The target was an S1 motif domain-containing protein from a marine sediment metagenome.

Target sequence: MIFPYTVGSAVEVKIASVSKNRTSLVIVCNHATATLYIRFSKGVAIANGFPIYSYGFVGLKIPEDDPTTDVWAISDTVGTQVRVYEGYGKEEQ

Starting nanobody, numbered sequentially: DVQLVESGGGLVQAGGSLRLSCAASGFPLEYSSMYWGRQAPGKGREWVSGILSNFDLIAYASSVKGRFTISRDNAKNTLYLQMNNLKPEDTALYYCARYVLKKGEPHLIHYWGQGTQVTVSS

Structure prediction before any mutation:
Amino acid sequence: MIFPYTVGSAVEVKIASVSKNRTSLVIVCNHATATLYIRFSKGVAIANGFPIYSYGFVGLKIPEDDPTTDVWAISDTVGTQVRVYEGYGKEEQ
Amino acid sequence: DVQLVESGGGLVQAGGSLRLSCAASGFPLEYSSMYWGRQAPGKGREWVSGILSNFDLIAYASSVKGRFTISRDNAKNTLYLQMNNLKPEDTALYYCARYVLKKGEPHLIHYWGQGTQVTVSS
Repeated sequence: MIFPYTVGSAVEVKIASVSKNRTSLVIVCNHATATLYIRFSKGVAIANGFPIYSYGFVGLKIPEDDPTTDVWAISDTVGTQVRVYEGYGKEEQ
Repeated sequence: DVQLVESGGGLVQAGGSLRLSCAASGFPLEYSSMYWGRQAPGKGREWVSGILSNFDLIAYASSVKGRFTISRDNAKNTLYLQMNNLKPEDTALYYCARYVLKKGEPHLIHYWGQGTQVTVSS
């Protein structure tokens, strides 16, 4: 499933909520010039966030990563479009 | 023990080509998120290209799109960057990187190689 978000520069946006059954998560900065900053807990800022550059991405998947996490985002650019892919495979116990 | 070792850099004239390699050990490259970055003298680090093989998702910085191609060989556990039509502004230390998110961590853990120098003369 793919979810669109608009992320600005003033207030952080939660672009993924905790989901125990999620097996993969991909976050794409869908903007020609923006840098999107992400953190896996509330409190993202440009100073602490992982930068996802223009048309870049971060991908998380089991077993190496924890794709069940929250994701919070803020951008250096007003109106930054973000695409979030959430994958659900076999149920995880 | 995660290690990333870059190779294939060198001196090349503008318009030329190079293929960079990143040999990975300590983890299966097939299921990992990987990217190439570069750092030119006196400048900050620039993300160049990334690959998520599980999703066939590949992305490029606008400055290299159409000229560079990222790929991988899962049997050799190796990531590649084919660089064509090289320009002097492509001169930089090129490094590959891997990241993971551990449970409960608010930030990614990054692993970078030492890099391989690419110098493009005009």

All structures and changes in binding were computed, and none was confirmed by measurement.

## Tyr99Ala

In the binder's CDR3, Tyr99 lay against target Val58 and hydrogen-bonded to the Gly59 backbone. Carrying Tyr99Ala, the binder was predicted to attach far less firmly. No reliable pose emerged, plausibly because alanine lacks both the ring and the hydroxyl.

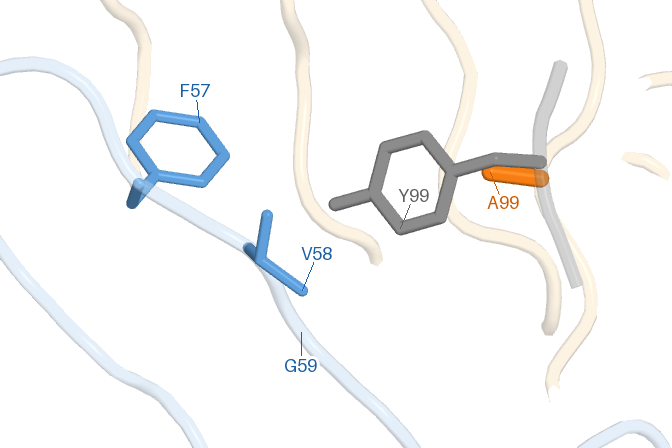
Tyr99Ala near target Val58 and Gly59, with the old side chain gray, the new orange and target residues blue. In every panel, a dashed line is a polar contact in that particular model; the text counts only contacts that most of the models share.

## Leu57Tyr + Lys102Asn

Binder Leu57 (CDR2) rested on target Phe57, while Lys102 (CDR3) grazed target Asp66. Calculations indicated that Leu57Tyr + Lys102Asn strongly disfavored complex formation. The binder could not be placed confidently, and neither replacement could be blamed alone.

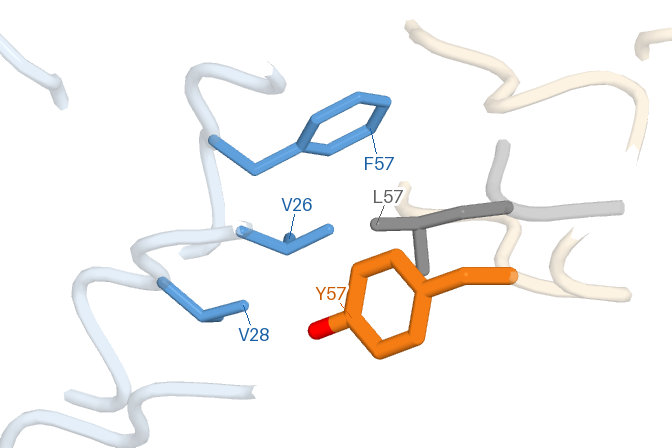
Leu57Tyr beside target Val26, Val28 and Phe57.

## Leu57Pro + Ile58Leu

In CDR2, Leu57 contacted target Phe57, which binder Ile58 only brushed. Leu57Pro + Ile58Leu was predicted to leave the nanobody binding less tightly. Its pose was uncertain, though proline may have distorted the local backbone.

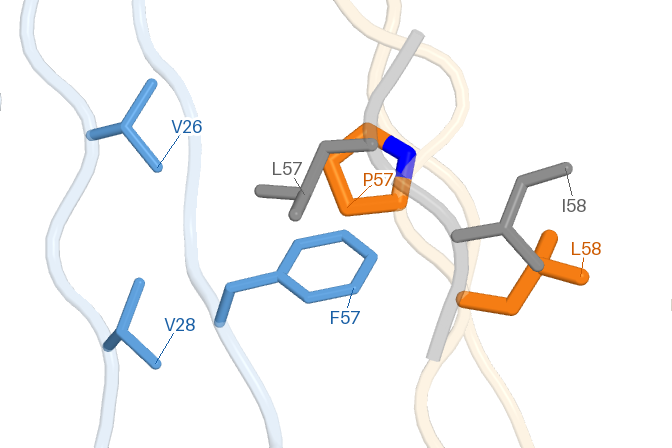
Leu57Pro + Ile58Leu near target Val26 and Phe57.

## Tyr99Phe + Leu108Ile

CDR3 residues Tyr99 and Leu108 shared target Val58, and the leucine also met target Phe40 and Phe50. Given Tyr99Phe + Leu108Ile, the model expected greatly diminished binding. No dependable pose remained. Both replacements were conservative, so the missing hydroxyl, the shifted branching or both may have mattered.

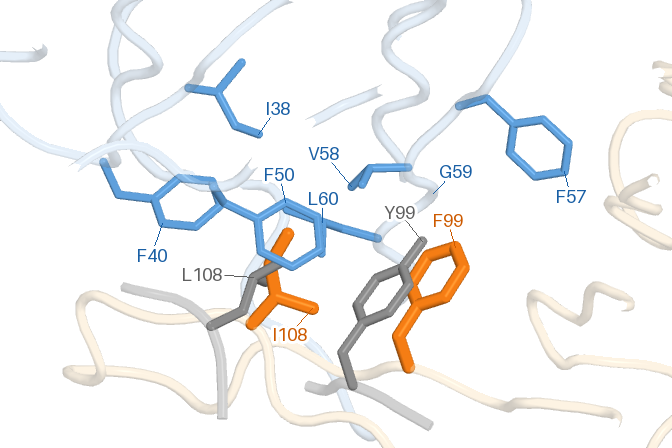
Tyr99Phe + Leu108Ile among target Phe40, Phe50, Val58 and Gly59.

## Ser33Leu + Leu101Asn

Ser33 (CDR1) hydrogen-bonded to the target's Gly59 backbone. Leu101 (CDR3) nestled against target Phe40, Leu60 and Thr69, its backbone bonding to Asp65 and Asp66. With Ser33Leu + Leu101Asn, predicted affinity worsened sharply. The complex was unresolved; likely costs were bulk at a small polar site and polarity at a greasy one.

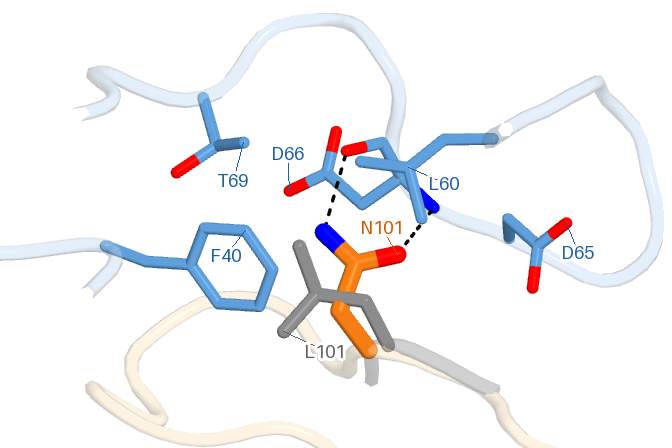
Leu101Asn beside target Phe40, Leu60 and Thr69.

## Asn54Ser + Phe55His

In CDR2, Asn54 touched target Lys61, and Phe55 covered target Ser24, Val26 and Tyr85. In this model, Asn54Ser + Phe55His appeared to make the nanobody better at binding, and the mutant became the baseline. The serine only skimmed Lys61 and the histidine Ser24, so the contacts did not explain the gain.

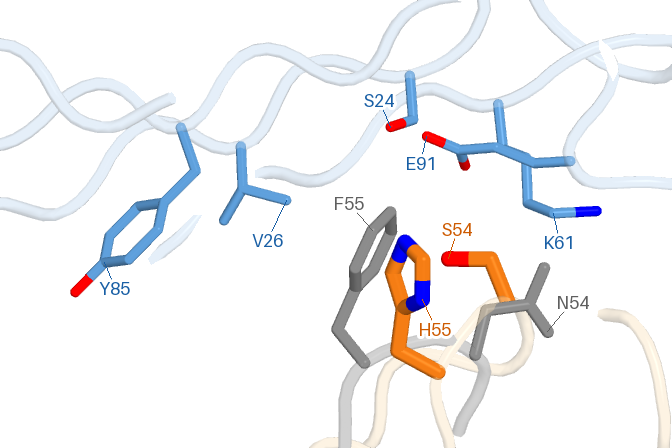
Asn54Ser + Phe55His near target Ser24, Val26, Lys61 and Tyr85.

## Leu52Asn + Pro106Gln

Leu52 (CDR2) lay on target Val26 and Phe57, and Pro106 (CDR3) shared a backbone hydrogen bond with target Phe40. Carrying Leu52Asn + Pro106Gln, the binder was expected to attach less firmly. Asn52 kept only Phe57. Gln106 bonded to target Arg39 and touched Ser41, but the Phe40 bond vanished and binder His107 lost Arg39. These losses probably outweighed the gains.

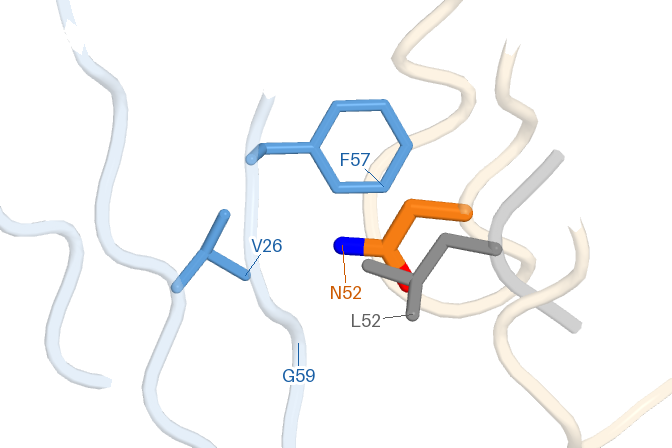
Leu52Asn beside target Val26, Phe57 and Gly59.

## Leu57Ile

In this baseline, binder Leu57 had no consistent target partner. Calculations indicated that Leu57Ile disfavored complex formation. Isoleucine reached target Val26 and Phe57, added contacts that left the decline unexplained.

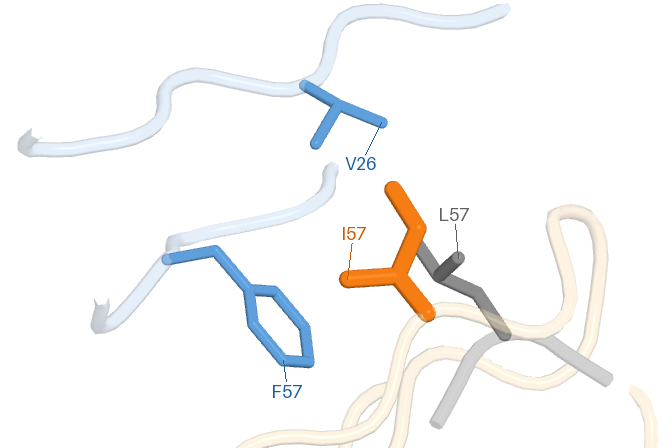
Leu57Ile beside target Val26 and Phe57.

## His107Gly

His107 (CDR3) leaned on target Arg39 and hydrogen-bonded to it and to the target's Asn48 backbone. His107Gly was predicted to leave the nanobody binding less tightly. Glycine merely grazed target Phe40, suggesting that the lost polar contacts had been useful.

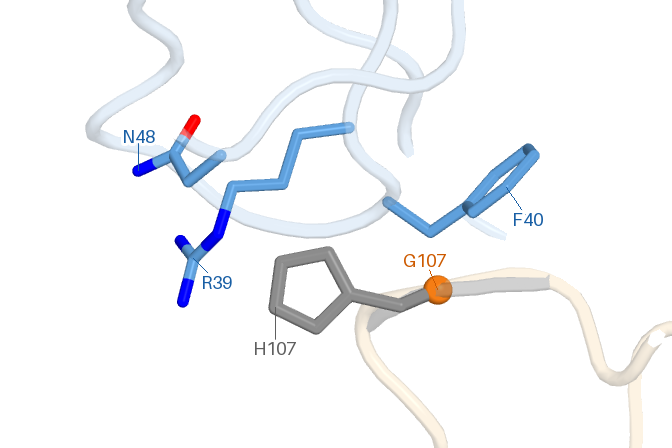
His107Gly near target Arg39, Phe40 and Asn48.

## His107Glu

Binder His107, partner of target Arg39 and Asn48, was next made acidic. Given His107Glu, the model expected essentially unaltered binding, and the baseline kept histidine. Glutamate formed a salt bridge with Arg39, which apparently offset the lost bonds.

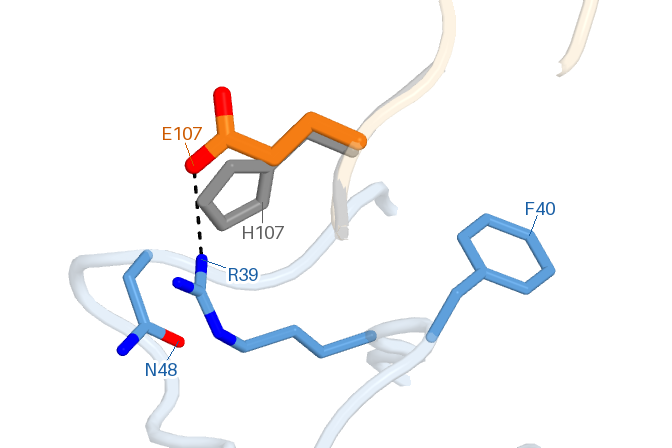
His107Glu near target Arg39 and Asn48.

## Val100Asn + His107Asp

In CDR3, Val100 brushed target Asp65, while His107 held target Arg39 and Asn48. With Val100Asn + His107Asp, computed affinity worsened. Asn100 skimmed target Glu64 and Asp65, and Asp107 lay against Arg39 in a salt bridge. Aspartate's shorter reach or the accompanying asparagine could have been responsible.

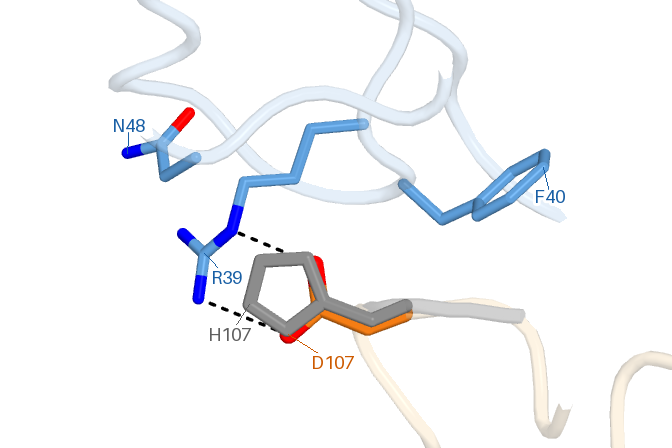
His107Asp beside target Arg39 and Asn48.

## Tyr99Met

Binder Tyr99 still engaged target Val58 and the Gly59 backbone. In this model, Tyr99Met appeared to leave the nanobody much worse at binding. No trustworthy pose was found, suggesting that flexible hydrophobic bulk could not substitute for tyrosine.

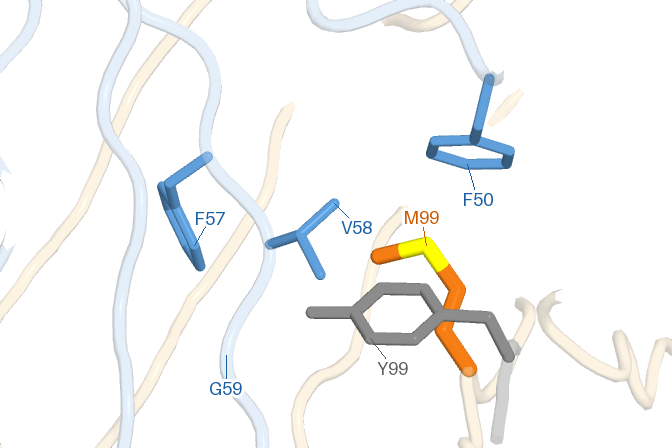
Tyr99Met near target Phe50, Val58 and Gly59.

## Ser33Thr + Lys103Tyr

Binder Ser33 now scarcely reached target Gly59, and Lys103 (CDR3) rested on target Asp66. Carrying Ser33Thr + Lys103Tyr, the binder was predicted to attach less firmly. Thr33 bonded to the Gly59 backbone, while Tyr103 contacted target Asp65 and Asp66 and bonded to the Asp65 backbone. Losing a positive charge beside this acidic loop may have cost more than these contacts returned.

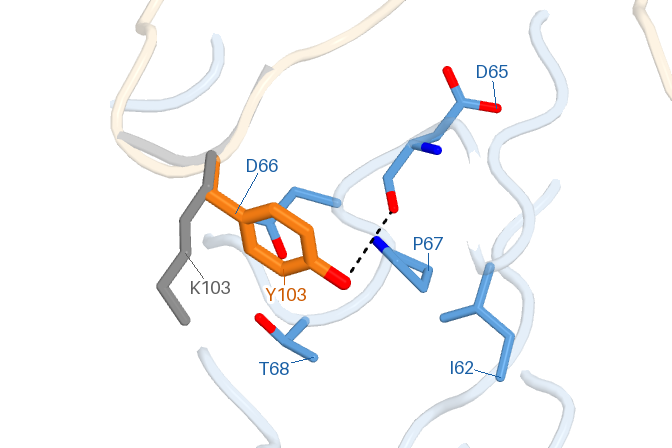
Lys103Tyr beside target Asp65 and Asp66.

## Leu52Gln + Tyr99Asn

Binder Leu52 met target Val26 and Phe57, and binder Tyr99 met Val58 and Gly59. Calculations indicated that Leu52Gln + Tyr99Asn disfavored complex formation. Gln52 kept its partners and added Gly59, whereas Asn99 touched only target Phe50. Binder His55 gained a hydrogen bond to target Ser24, and binder Leu57 reached Val26, perhaps cushioning the loss of tyrosine.

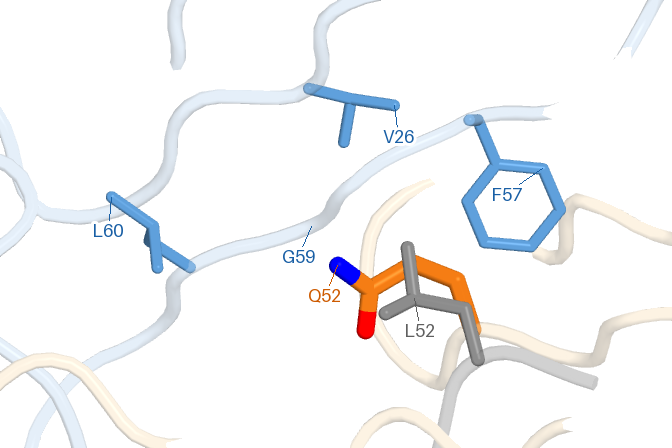
Leu52Gln near target Val26, Phe57 and Gly59.

## Leu52Ala + Ser54Asn

In CDR2, Leu52 covered target Val26 and Phe57, while Ser54 grazed target Lys61. Leu52Ala + Ser54Asn was predicted to leave the nanobody binding more tightly, and this mutant became the baseline. Ala52 retained Phe57. The restored Asn54 lay against target Val26 and Gly59 and hydrogen-bonded to Ser24 and the Leu60 backbone. Alongside leucine it had contacted only Lys61, so alanine may have made room for it.

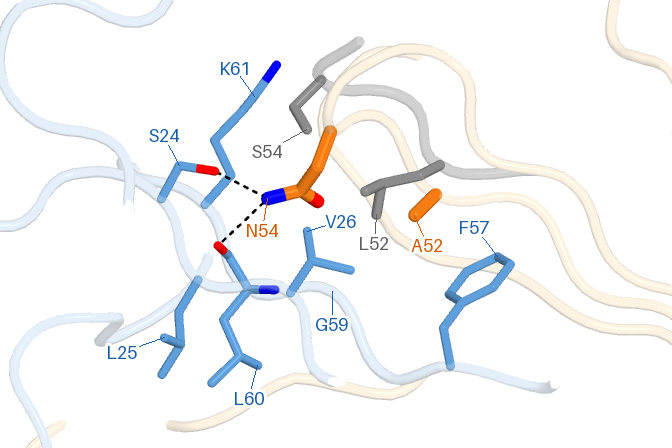
Leu52Ala + Ser54Asn among target Ser24, Val26, Phe57 and Leu60.

## Gly50Asn

Gly50 (CDR2) made only glancing contact with target Phe57. Given Gly50Asn, the model expected improved binding, and the replacement joined the baseline. Asparagine pressed against Phe57 and hydrogen-bonded to its backbone, probably satisfying an exposed polar group on that strand.

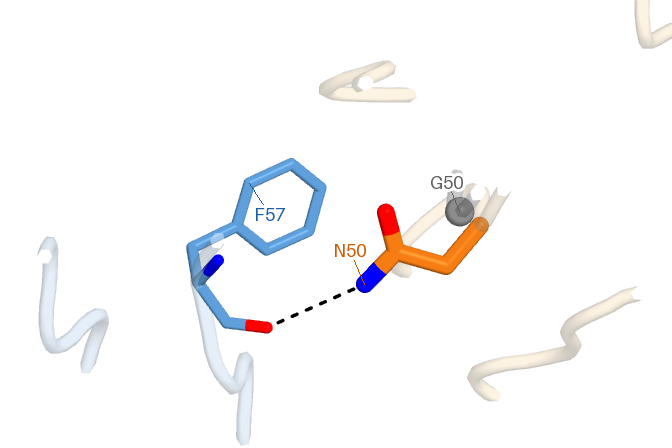
Gly50Asn beside target Phe57.

## Asn54Ser

Binder Asn54 bonded to target Ser24 and Leu60 and touched Val26 and Gly59. With Asn54Ser, predicted affinity worsened, so asparagine stayed. Serine contacted only target Lys61 and was presumably too short to preserve that network. Its earlier appearance in an improved mutant may have depended on Phe55His or on different neighbors.

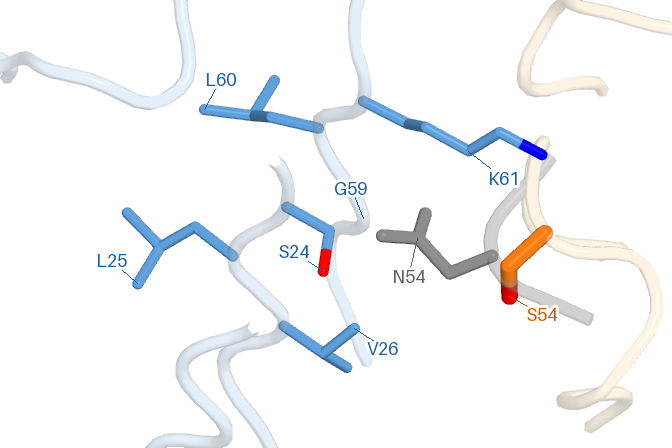
Asn54Ser near target Ser24, Leu60 and Lys61.

## What the predictions favored

The best design carried Gly50Asn + Leu52Ala + Phe55His and was predicted to bind far better than the start.

Final sequence: DVQLVESGGGLVQAGGSLRLSCAASGFPLEYSSMYWGRQAPGKGREWVSNIASNHDLIAYASSVKGRFTISRDNAKNTLYLQMNNLKPEDTALYYCARYVLKKGEPHLIHYWGQGTQVTVSS

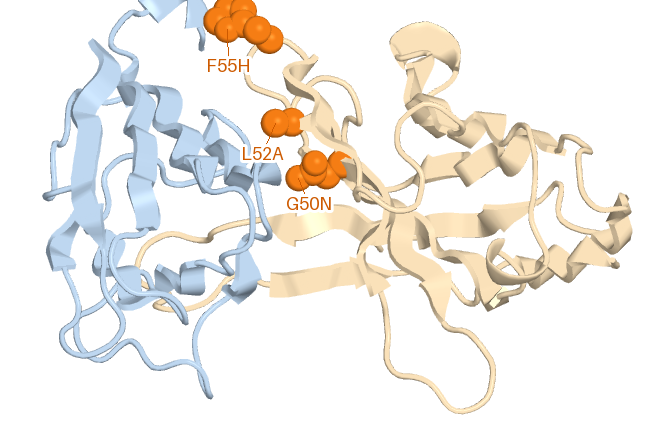
The final complex, with the target pale blue, the binder pale orange and side chains differing from the start as orange spheres.

The predictions favored a binder that combined packing with hydrogen bonds along the target strand from Phe57 to Leu60. Binder Ser33, Asn50, Asn54 and Tyr99 all bonded to that backbone, with Asn54 best placed alongside a small residue at 52. In CDR3, hydrophobic Leu101 and Leu108 covered the surface around target Phe40. Position 107 accepted histidine or glutamate opposite target Arg39, while binder Arg98 and Lys103 offered positive charges to target Glu64 and Asp66.

The predictions argued most clearly against replacing binder Tyr99, and also against glycine at 107 or serine at 54 in the final setting. Every mutant replacing binder Leu57 fared worse. So did those altering Ser33, Leu101, Lys103, Pro106 or Leu108, although these changed only in pairs. Extra contacts alone did not ensure better predicted binding.